Student: The target is a LytTr DNA-binding domain-containing protein from Mucilaginibacter.

Target sequence: MKQLLNFGTDFSLGAEPDNKKIRLVIYKKDLELVCRKTTLMEIKRFLDSTEEKLFKGRLQLLKDHDHILIKAKNEVAGITTRQALYNYLASVS

Starting antibody Fv, numbered sequentially along each chain: VH: EVQLLESGGGLVQPGGSLRLSCAASGFTVSSYTMNWVRQAPGKGLEWVSSIFRRGGPPYYADSLKGRFTISRDNSKNTLYLQMNSLRAEDTAVYYCARSKDPGFDIWGQGTLVTVSS VL: QSVLTQPPSASGTPGQRVTISCTGTSSNSGLNGPVSWYQQLPGTAPKLLIYGDKPGSSGVPNRFSGSKSGTSASLAISGLRSEDFADYYCGTYETSVNQSVFGGGTRLEIK

Predicted starting complex, target first:
Amino acid sequence: MKQLLNFGTDFSLGAEPDNKKIRLVIYKKDLELVCRKTTLMEIKRFLDSTEEKLFKGRLQLLKDHDHILIKAKNEVAGITTRQALYNYLASVS
Amino acid sequence: EVQLLESGGGLVQPGGSLRLSCAASGFTVSSYTMNWVRQAPGKGLEWVSSIFRRGGPPYYADSLKGRFTISRDNSKNTLYLQMNSLRAEDTAVYYCARSKDPGFDIWGQGTLVTVSS
Amino acid sequence: QSVLTQPPSASGTPGQRVTISCTGTSSNSGLNGPVSWYQQLPGTAPKLLIYGDKPGSSGVPNRFSGSKSGTSASLAISGLRSEDFADYYCGTYETSVNQSVFGGGTRLEIK
Repeated sequence: MKQLLNFGTDFSLGAEPDNKKIRLVIYKKDLELVCRKTTLMEIKRFLDSTEEKLFKGRLQLLKDHDHILIKAKNEVAGITTRQALYNYLASVS
Repeated sequence: EVQLLESGGGLVQPGGSLRLSCAASGFTVSSYTMNWVRQAPGKGLEWVSSIFRRGGPPYYADSLKGRFTISRDNSKNTLYLQMNSLRAEDTAVYYCARSKDPGFDIWGQGTLVTVSS
Repeated sequence: QSVLTQPPSASGTPGQRVTISCTGTSSNSGLNGPVSWYQQLPGTAPKLLIYGDKPGSSGVPNRFSGSKSGTSASLAISGLRSEDFADYYCGTYETSVNQSVFGGGTRLEIK
């Protein structure tokens, strides 16, 4: 059983343990679309910083004030809040 | 001075259409997430739609059933709400509002839409 | 999906403290984000009063404060004044449906 952050669309965000890191995954219709290996510390540091964008590849996090846009390729998969993303990450680590 | 001014409300028959405008001054609409919120007479606030600063699709309340479209024209610094297939239950004061984290920090005065035969 | 429940009314006397609750359902994770509070004076547009635990603007008196615990949030108003007669709404962003939601509102009367 995997806890996902659902967006009420075909998309969801998952976080999977990967040794000392985590693997962020964006699913579309329950199929893996893109992924990115990172650490919870890197994400939490980003959320607490003034940086507007995290990651350069096909999975990106973009700030819009307190909202966080989660992008897969050129498509916004979902929009969450800083606090909801914190809470999700805490629940899976 | 930061202001939002709605216009375009009025009396319309059921099944009709109306386009609301929200002119912004003192800030650039493309720099903020923008919203429509409505309030039926004597009732509470109901979120209608949002369009996010950094892209993605607009989002709508389920009750609208695809009848409304939010848009903005950055050259005119104006937010719009196109309302189609209007029903009596759409009668409300319609406010535009600017988002700040994620509360709505600036509101217009509202424009009344009345759907009646 | 998310439903924010507020009592329809509250009352107090000048100088007292009142709290107004805003509760999500057990299936509602919509209170995983910050809760906003809005004041609507009779015949006026809503005004952002509180965002999370912070005032919505520098003009909001310190006697207004917000708190959140679990699936419940509260607006506290201390030192009640006659001008606090208004409707009060909670609001939040619900990730699971990509929607903003409001509570049903609470009419505060000052007796």

Tutor: All structures and effects on binding here are computed, not measured, and may be mistaken.

Student: What happens with H: arginine 54 to valine plus H: proline 102 to threonine? H:Arg54 forms a salt bridge with the target's Glu52, hydrogen-bonds to its Lys63 backbone and lies against Asp64 and Leu69. H:Pro102 touches target Asp66.

Tutor: This mutant ranks far higher and becomes the incumbent. H:Val54 gives up those polar bonds but nestles against target Leu62, Lys63, Asp64 and Leu69, while H:Thr102 meets His67. Nearby, H:Thr33 trades a hydrogen bond to Asp64 for contact with His67. A compact hydrophobic side chain probably suits the two leucines, though either change could be responsible.

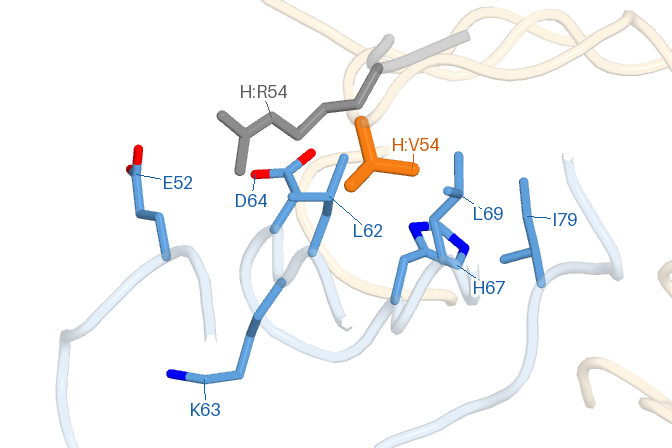
H: arginine 54 to valine near target Leu62, Asp64 and Leu69, with the old side chain gray, the new one orange and target residues blue. Here and below, any dashes link polar atoms that lie close in one sampled model; a bond that most other predictions lack is treated as absent in the text.

Student: What about H: glycine 55 to arginine with L: glycine 33 to aspartate? The first glycine only grazes target Leu69 and Ile79, the second Thr81 and Gln83.

Tutor: The modelled interaction gets much weaker. L:Asp33 hydrogen-bonds to Thr81, but H:Arg55 makes little contact and H:Val54 loses Leu62. Replacing the flexible heavy-chain glycine may distort its loop, although the new charges could also matter.

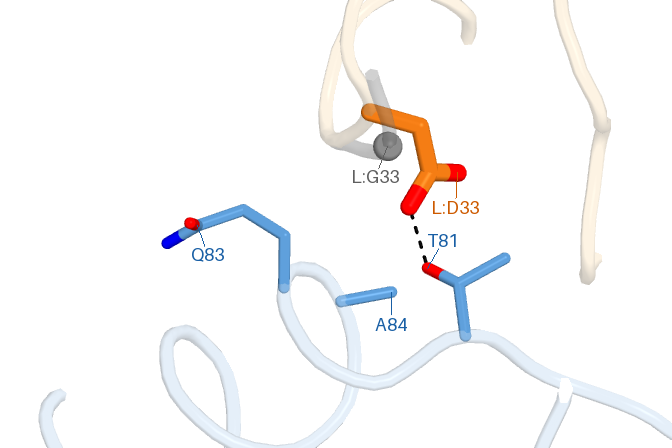
L: glycine 33 to aspartate beside target Thr81 and Gln83.

Student: And L: threonine 95 to valine alone? The threonine sits against target Leu5, Phe7 and Thr80, and hydrogen-bonds to Thr80.

Tutor: It is predicted to be strongly deleterious, and no reliable binding arrangement emerges. Valine has nearly the same shape but no hydroxyl, which suggests that the bond to Thr80 matters.

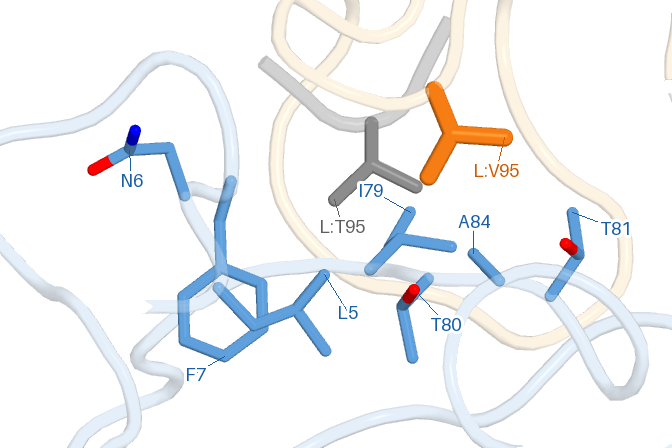
L: threonine 95 to valine near target Leu5, Phe7 and Thr80.

Student: Suppose we combine H: valine 54 to isoleucine with L: glycine 33 to serine. The valine touches target Leu62, Lys63, Asp64 and Leu69; the glycine skims Thr81 and Gln83.

Tutor: The ranking is about the same, so the incumbent stays. H:Ile54 keeps the same partners, and L:Ser33 hydrogen-bonds to Thr81. Both seem tolerated, unless their effects cancel.

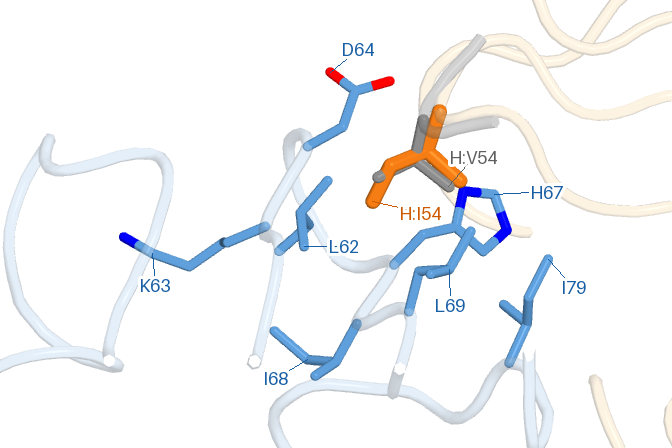
H: valine 54 to isoleucine near target Leu62, Lys63, Asp64 and Leu69.

Student: How about L: leucine 31 to phenylalanine and L: tyrosine 93 to aspartate? The leucine hardly reaches target Gln83. The tyrosine lies across Ile79, Thr80 and Thr81 and hydrogen-bonds to the Ile79 backbone.

Tutor: That mutant ranks far lower, and its placement on the target is uncertain. A short, charged aspartate is unlikely to cover the strand as an aromatic ring does, but the phenylalanine may contribute too.

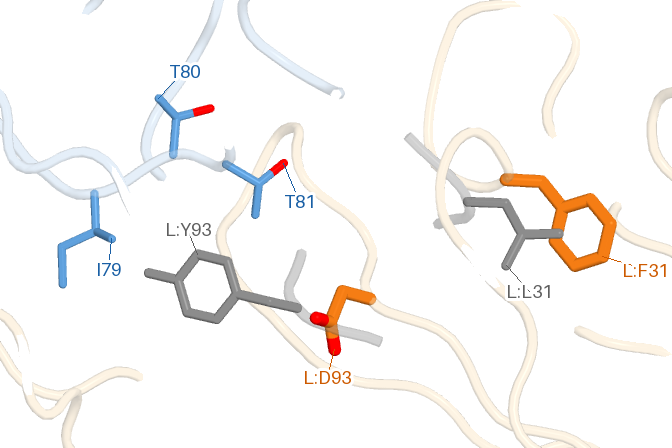
L: tyrosine 93 to aspartate and L: leucine 31 to phenylalanine, with target Ile79, Thr80 and Thr81.

Student: What of H: phenylalanine 52 to tryptophan with L: tyrosine 93 to methionine? H:Phe52 rests on target His67 and Ile79, and L:Tyr93 on Ile79 through Thr81.

Tutor: The modelled interface deteriorates sharply, leaving no trustworthy contacts to read. Methionine is hydrophobic but lacks tyrosine's ring and hydroxyl, and tryptophan may be too bulky. This pair cannot separate those explanations.

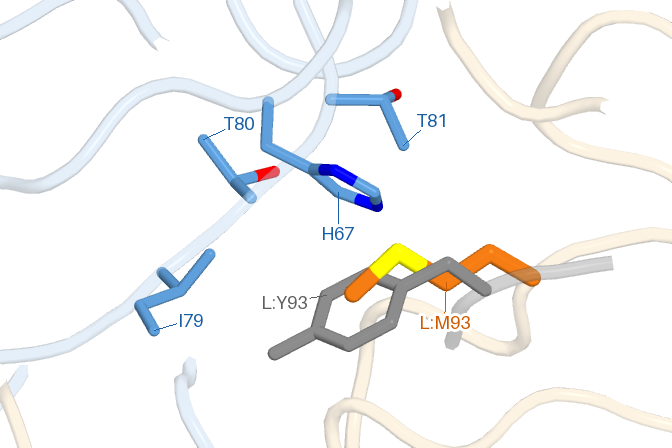
L: tyrosine 93 to methionine near target His67, Ile79, Thr80 and Thr81.

Student: Take L: threonine 95 to aspartate and L: serine 96 to asparagine. The threonine bonds to target Thr80 and touches Leu5 and Phe7; the serine shares a backbone hydrogen bond with Gly8.

Tutor: The mutant ranks lower. Both hydrogen bonds survive, but L:Asp95 no longer touches Leu5 or Phe7, and H:Tyr59 loses target Ile79. Threonine may fit because it offers both a hydroxyl for Thr80 and a methyl for the hydrophobic neighbors, although the asparagine's effect is not isolated.

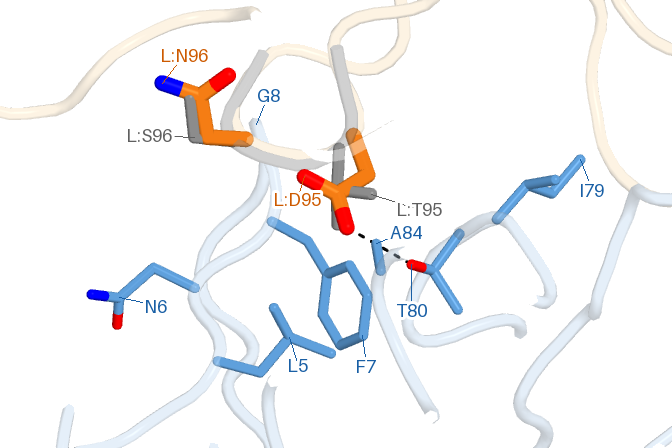
L: threonine 95 to aspartate and L: serine 96 to asparagine near target Leu5, Phe7, Gly8 and Thr80.

Student: What does H: valine 54 to serine do by itself, where the valine meets target Leu62, Lys63, Asp64 and Leu69?

Tutor: The modelled interaction becomes far weaker. Serine retains only Asp64 and Leu69, while H:Thr33 loses target His67 and H:Lys100 loses His65. Since isoleucine appeared acceptable, this site probably wants a branched hydrophobic side chain large enough to reach Leu62.

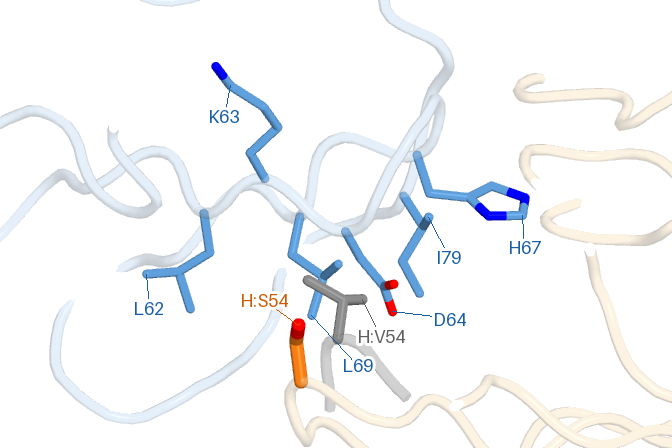
H: valine 54 to serine near target Leu62, Lys63, Asp64 and Leu69.

Student: And H: glycine 55 to leucine with L: tyrosine 93 to asparagine? The glycine brushes target Leu69 and Ile79; the tyrosine covers Ile79 through Thr81.

Tutor: Together they are predicted to be highly deleterious, with no dependable model of the complex. Asparagine can hydrogen-bond but lacks tyrosine's reach and flat surface, and leucine may strain the heavy-chain loop. Either could explain it.

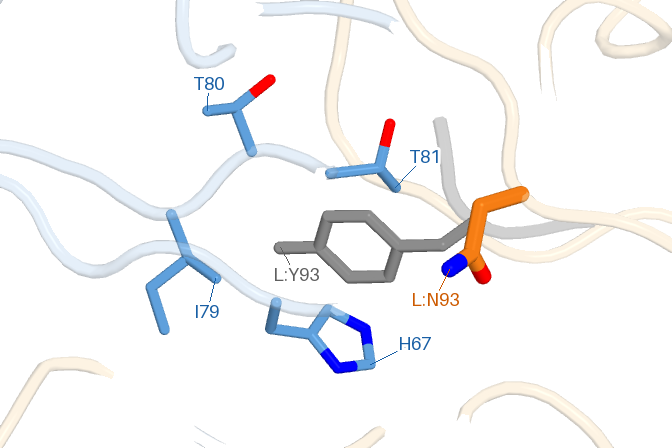
L: tyrosine 93 to asparagine near target Ile79, Thr80 and Thr81.

Student: H:Thr33 touches target His67. What follows from H: threonine 33 to arginine?

Tutor: It ranks much lower, and the antibody finds no convincing position. Target Asp64 might seem an inviting partner, but there is probably too little room for such a long, charged side chain.

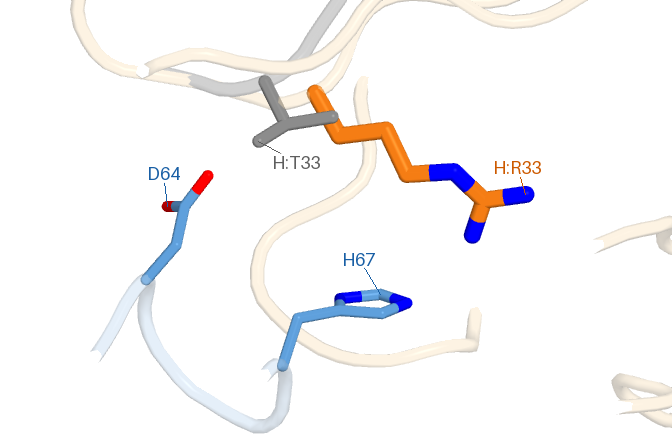
H: threonine 33 to arginine near target Asp64 and His67.

Student: What about H: threonine 33 to serine with L: glycine 33 to serine? The threonine leans on target His67, and the glycine only just reaches Thr81 and Gln83.

Tutor: The modelled interface improves, and both changes enter the new incumbent. H:Ser33 keeps only faint contact with His67, while L:Ser33 sits against Thr81 and hydrogen-bonds to it. That bond may help, but it also appeared alongside H:Ile54 without a gain. The smaller heavy-chain residue might relieve crowding, so neither change gets sole credit.

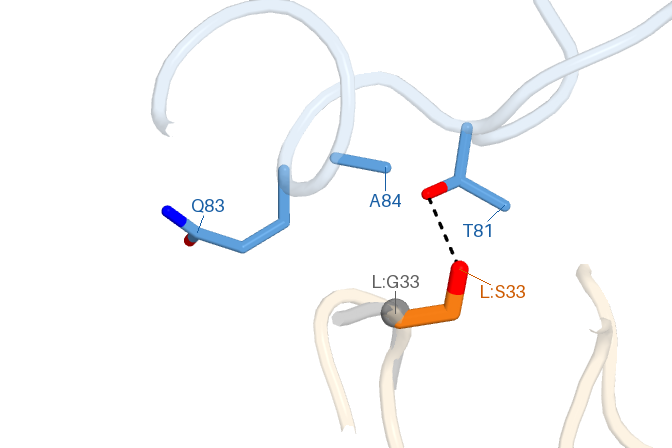
L: glycine 33 to serine beside target Thr81 and Gln83.

Student: Consider H: glycine 55 to serine and L: serine 96 to tyrosine. The glycine is marginally in touch with target Leu69 and Ile79, and the serine bonds backbone to backbone with Gly8.

Tutor: This one ranks far below the incumbent. L:Tyr96 keeps the backbone bond, but its ring gains no partner. H:Val54 loses Leu62, as it did beside H:Arg55. That recurrence suggests the loop needs its glycine, though H:Gly55 is never changed alone.

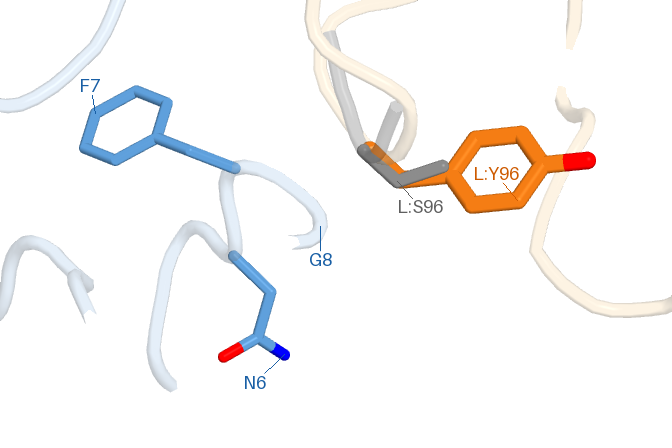
L: serine 96 to tyrosine near target Asn6, Phe7 and Gly8.

Student: What happens with H: tyrosine 59 to alanine and L: tyrosine 93 to valine? Both tyrosines touch target Ile79, and L:Tyr93 also bonds to its backbone and covers Thr80 and Thr81.

Tutor: The modelled interaction weakens greatly. Neither replacement keeps a consistent contact, and H:Phe52 loses target His67. Removing both rings probably leaves Ile79 poorly covered. Every mutant replacing L:Tyr93 ranks far lower, though each carries a second change.

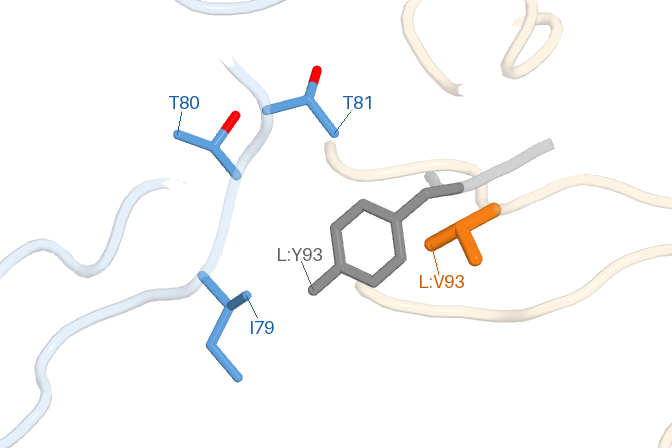
L: tyrosine 93 to valine near target Ile79, Thr80 and Thr81.

Student: How does L: threonine 95 to valine fare in the current incumbent? The threonine still touches target Leu5 and Phe7 and bonds to Thr80.

Tutor: It is again predicted to be deleterious, though less severely. L:Val95 touches Phe7 and Thr80 but loses Leu5 and the hydrogen bond, and L:Tyr93 slips off Thr80. Shape without the hydroxyl seems insufficient in either background.

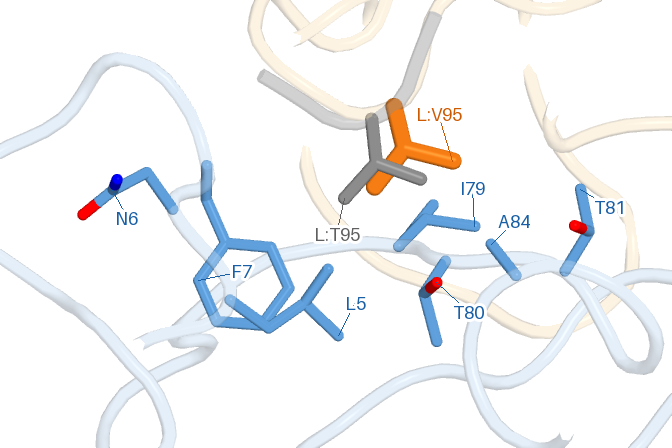
L: threonine 95 to valine near target Leu5, Phe7 and Thr80.

Student: And H: tyrosine 59 to phenylalanine with L: asparagine 98 to serine? The tyrosine lies against target Ile79, and the asparagine hydrogen-bonds to that residue's backbone.

Tutor: The pair is predicted to be roughly neutral, so the incumbent stands. H:Phe59 keeps Ile79, suggesting that the ring matters more than the hydroxyl. L:Ser98 bonds to the target's Phe7 backbone instead, perhaps an even exchange.

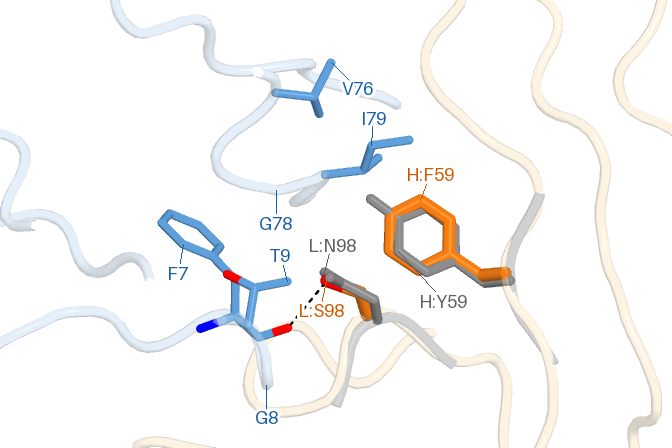
L: asparagine 98 to serine and H: tyrosine 59 to phenylalanine near target Phe7, Gly78 and Ile79.

Student: What about H: serine 33 to threonine with L: proline 34 to aspartate? The serine grazes target His67, and the proline Asp66 and Thr81.

Tutor: The modelled interface deteriorates badly, and no arrangement is credible. Threonine was accommodated earlier, so suspicion falls mainly on L:Asp34, which could repel target Asp66 or remove the rigidity that proline gives the loop.

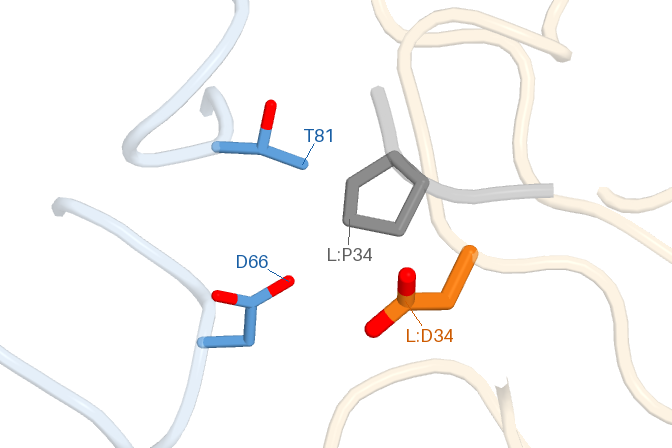
L: proline 34 to aspartate near target Asp66 and Thr81.

Student: And L: asparagine 98 to glutamine alone? The asparagine hydrogen-bonds to the target's Ile79 backbone.

Tutor: The modelled interaction gets stronger, making this the incumbent. L:Gln98 keeps that bond and also settles against target Phe7, Gly78 and Ile79, while H:Asp101 gains a bond to the Asp66 backbone. The extra methylene probably lets glutamine fill space while its amide stays engaged.

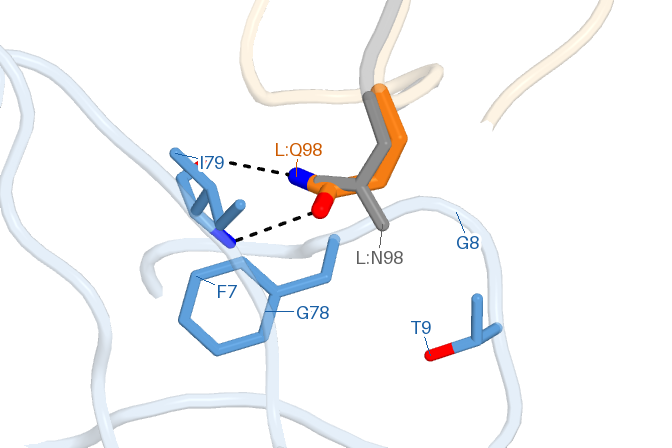
L: asparagine 98 to glutamine near target Phe7, Gly78 and Ile79.

Student: Which design is best overall?

Tutor: The one carrying H:Ser33, H:Val54, H:Thr102, L:Ser33 and L:Gln98. It ranks far higher than the start, and its interface is predicted with confidence.

Final sequence: VH: EVQLLESGGGLVQPGGSLRLSCAASGFTVSSYSMNWVRQAPGKGLEWVSSIFRVGGPPYYADSLKGRFTISRDNSKNTLYLQMNSLRAEDTAVYYCARSKDTGFDIWGQGTLVTVSS VL: QSVLTQPPSASGTPGQRVTISCTGTSSNSGLNSPVSWYQQLPGTAPKLLIYGDKPGSSGVPNRFSGSKSGTSASLAISGLRSEDFADYYCGTYETSVQQSVFGGGTRLEIK

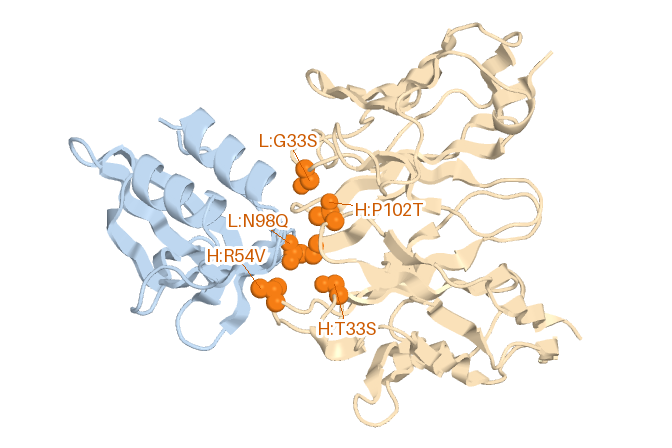
The whole final complex, with the target pale blue, the binder pale orange and side chains that differ from the start as orange spheres.

Student: So what does this target want from a binder?

Tutor: The predictions favor aromatic rings around target Ile79: H:Phe52, tyrosine or phenylalanine at H:59, and L:Tyr93, which also bonds to the strand's backbone. They favor valine or isoleucine at H:54 against target Leu62 and Leu69, with glycine beside it at H:55.

L:Thr95 offers both a bond to target Thr80 and contact with Leu5 and Phe7, and L:Gln98 similarly combines hydrogen bonding with close packing. L:Ser96 holds target Gly8 through its backbone. Small serines at H:33 and L:33 are favored as a pair, the latter bonding to target Thr81.

The predictions argue against arginine at H:33, serine at H:54 and valine at L:95. Less certainly, because these changes come in pairs, they disfavor replacing L:Tyr93 or H:Gly55 and putting aspartate at L:33, L:34 or L:95.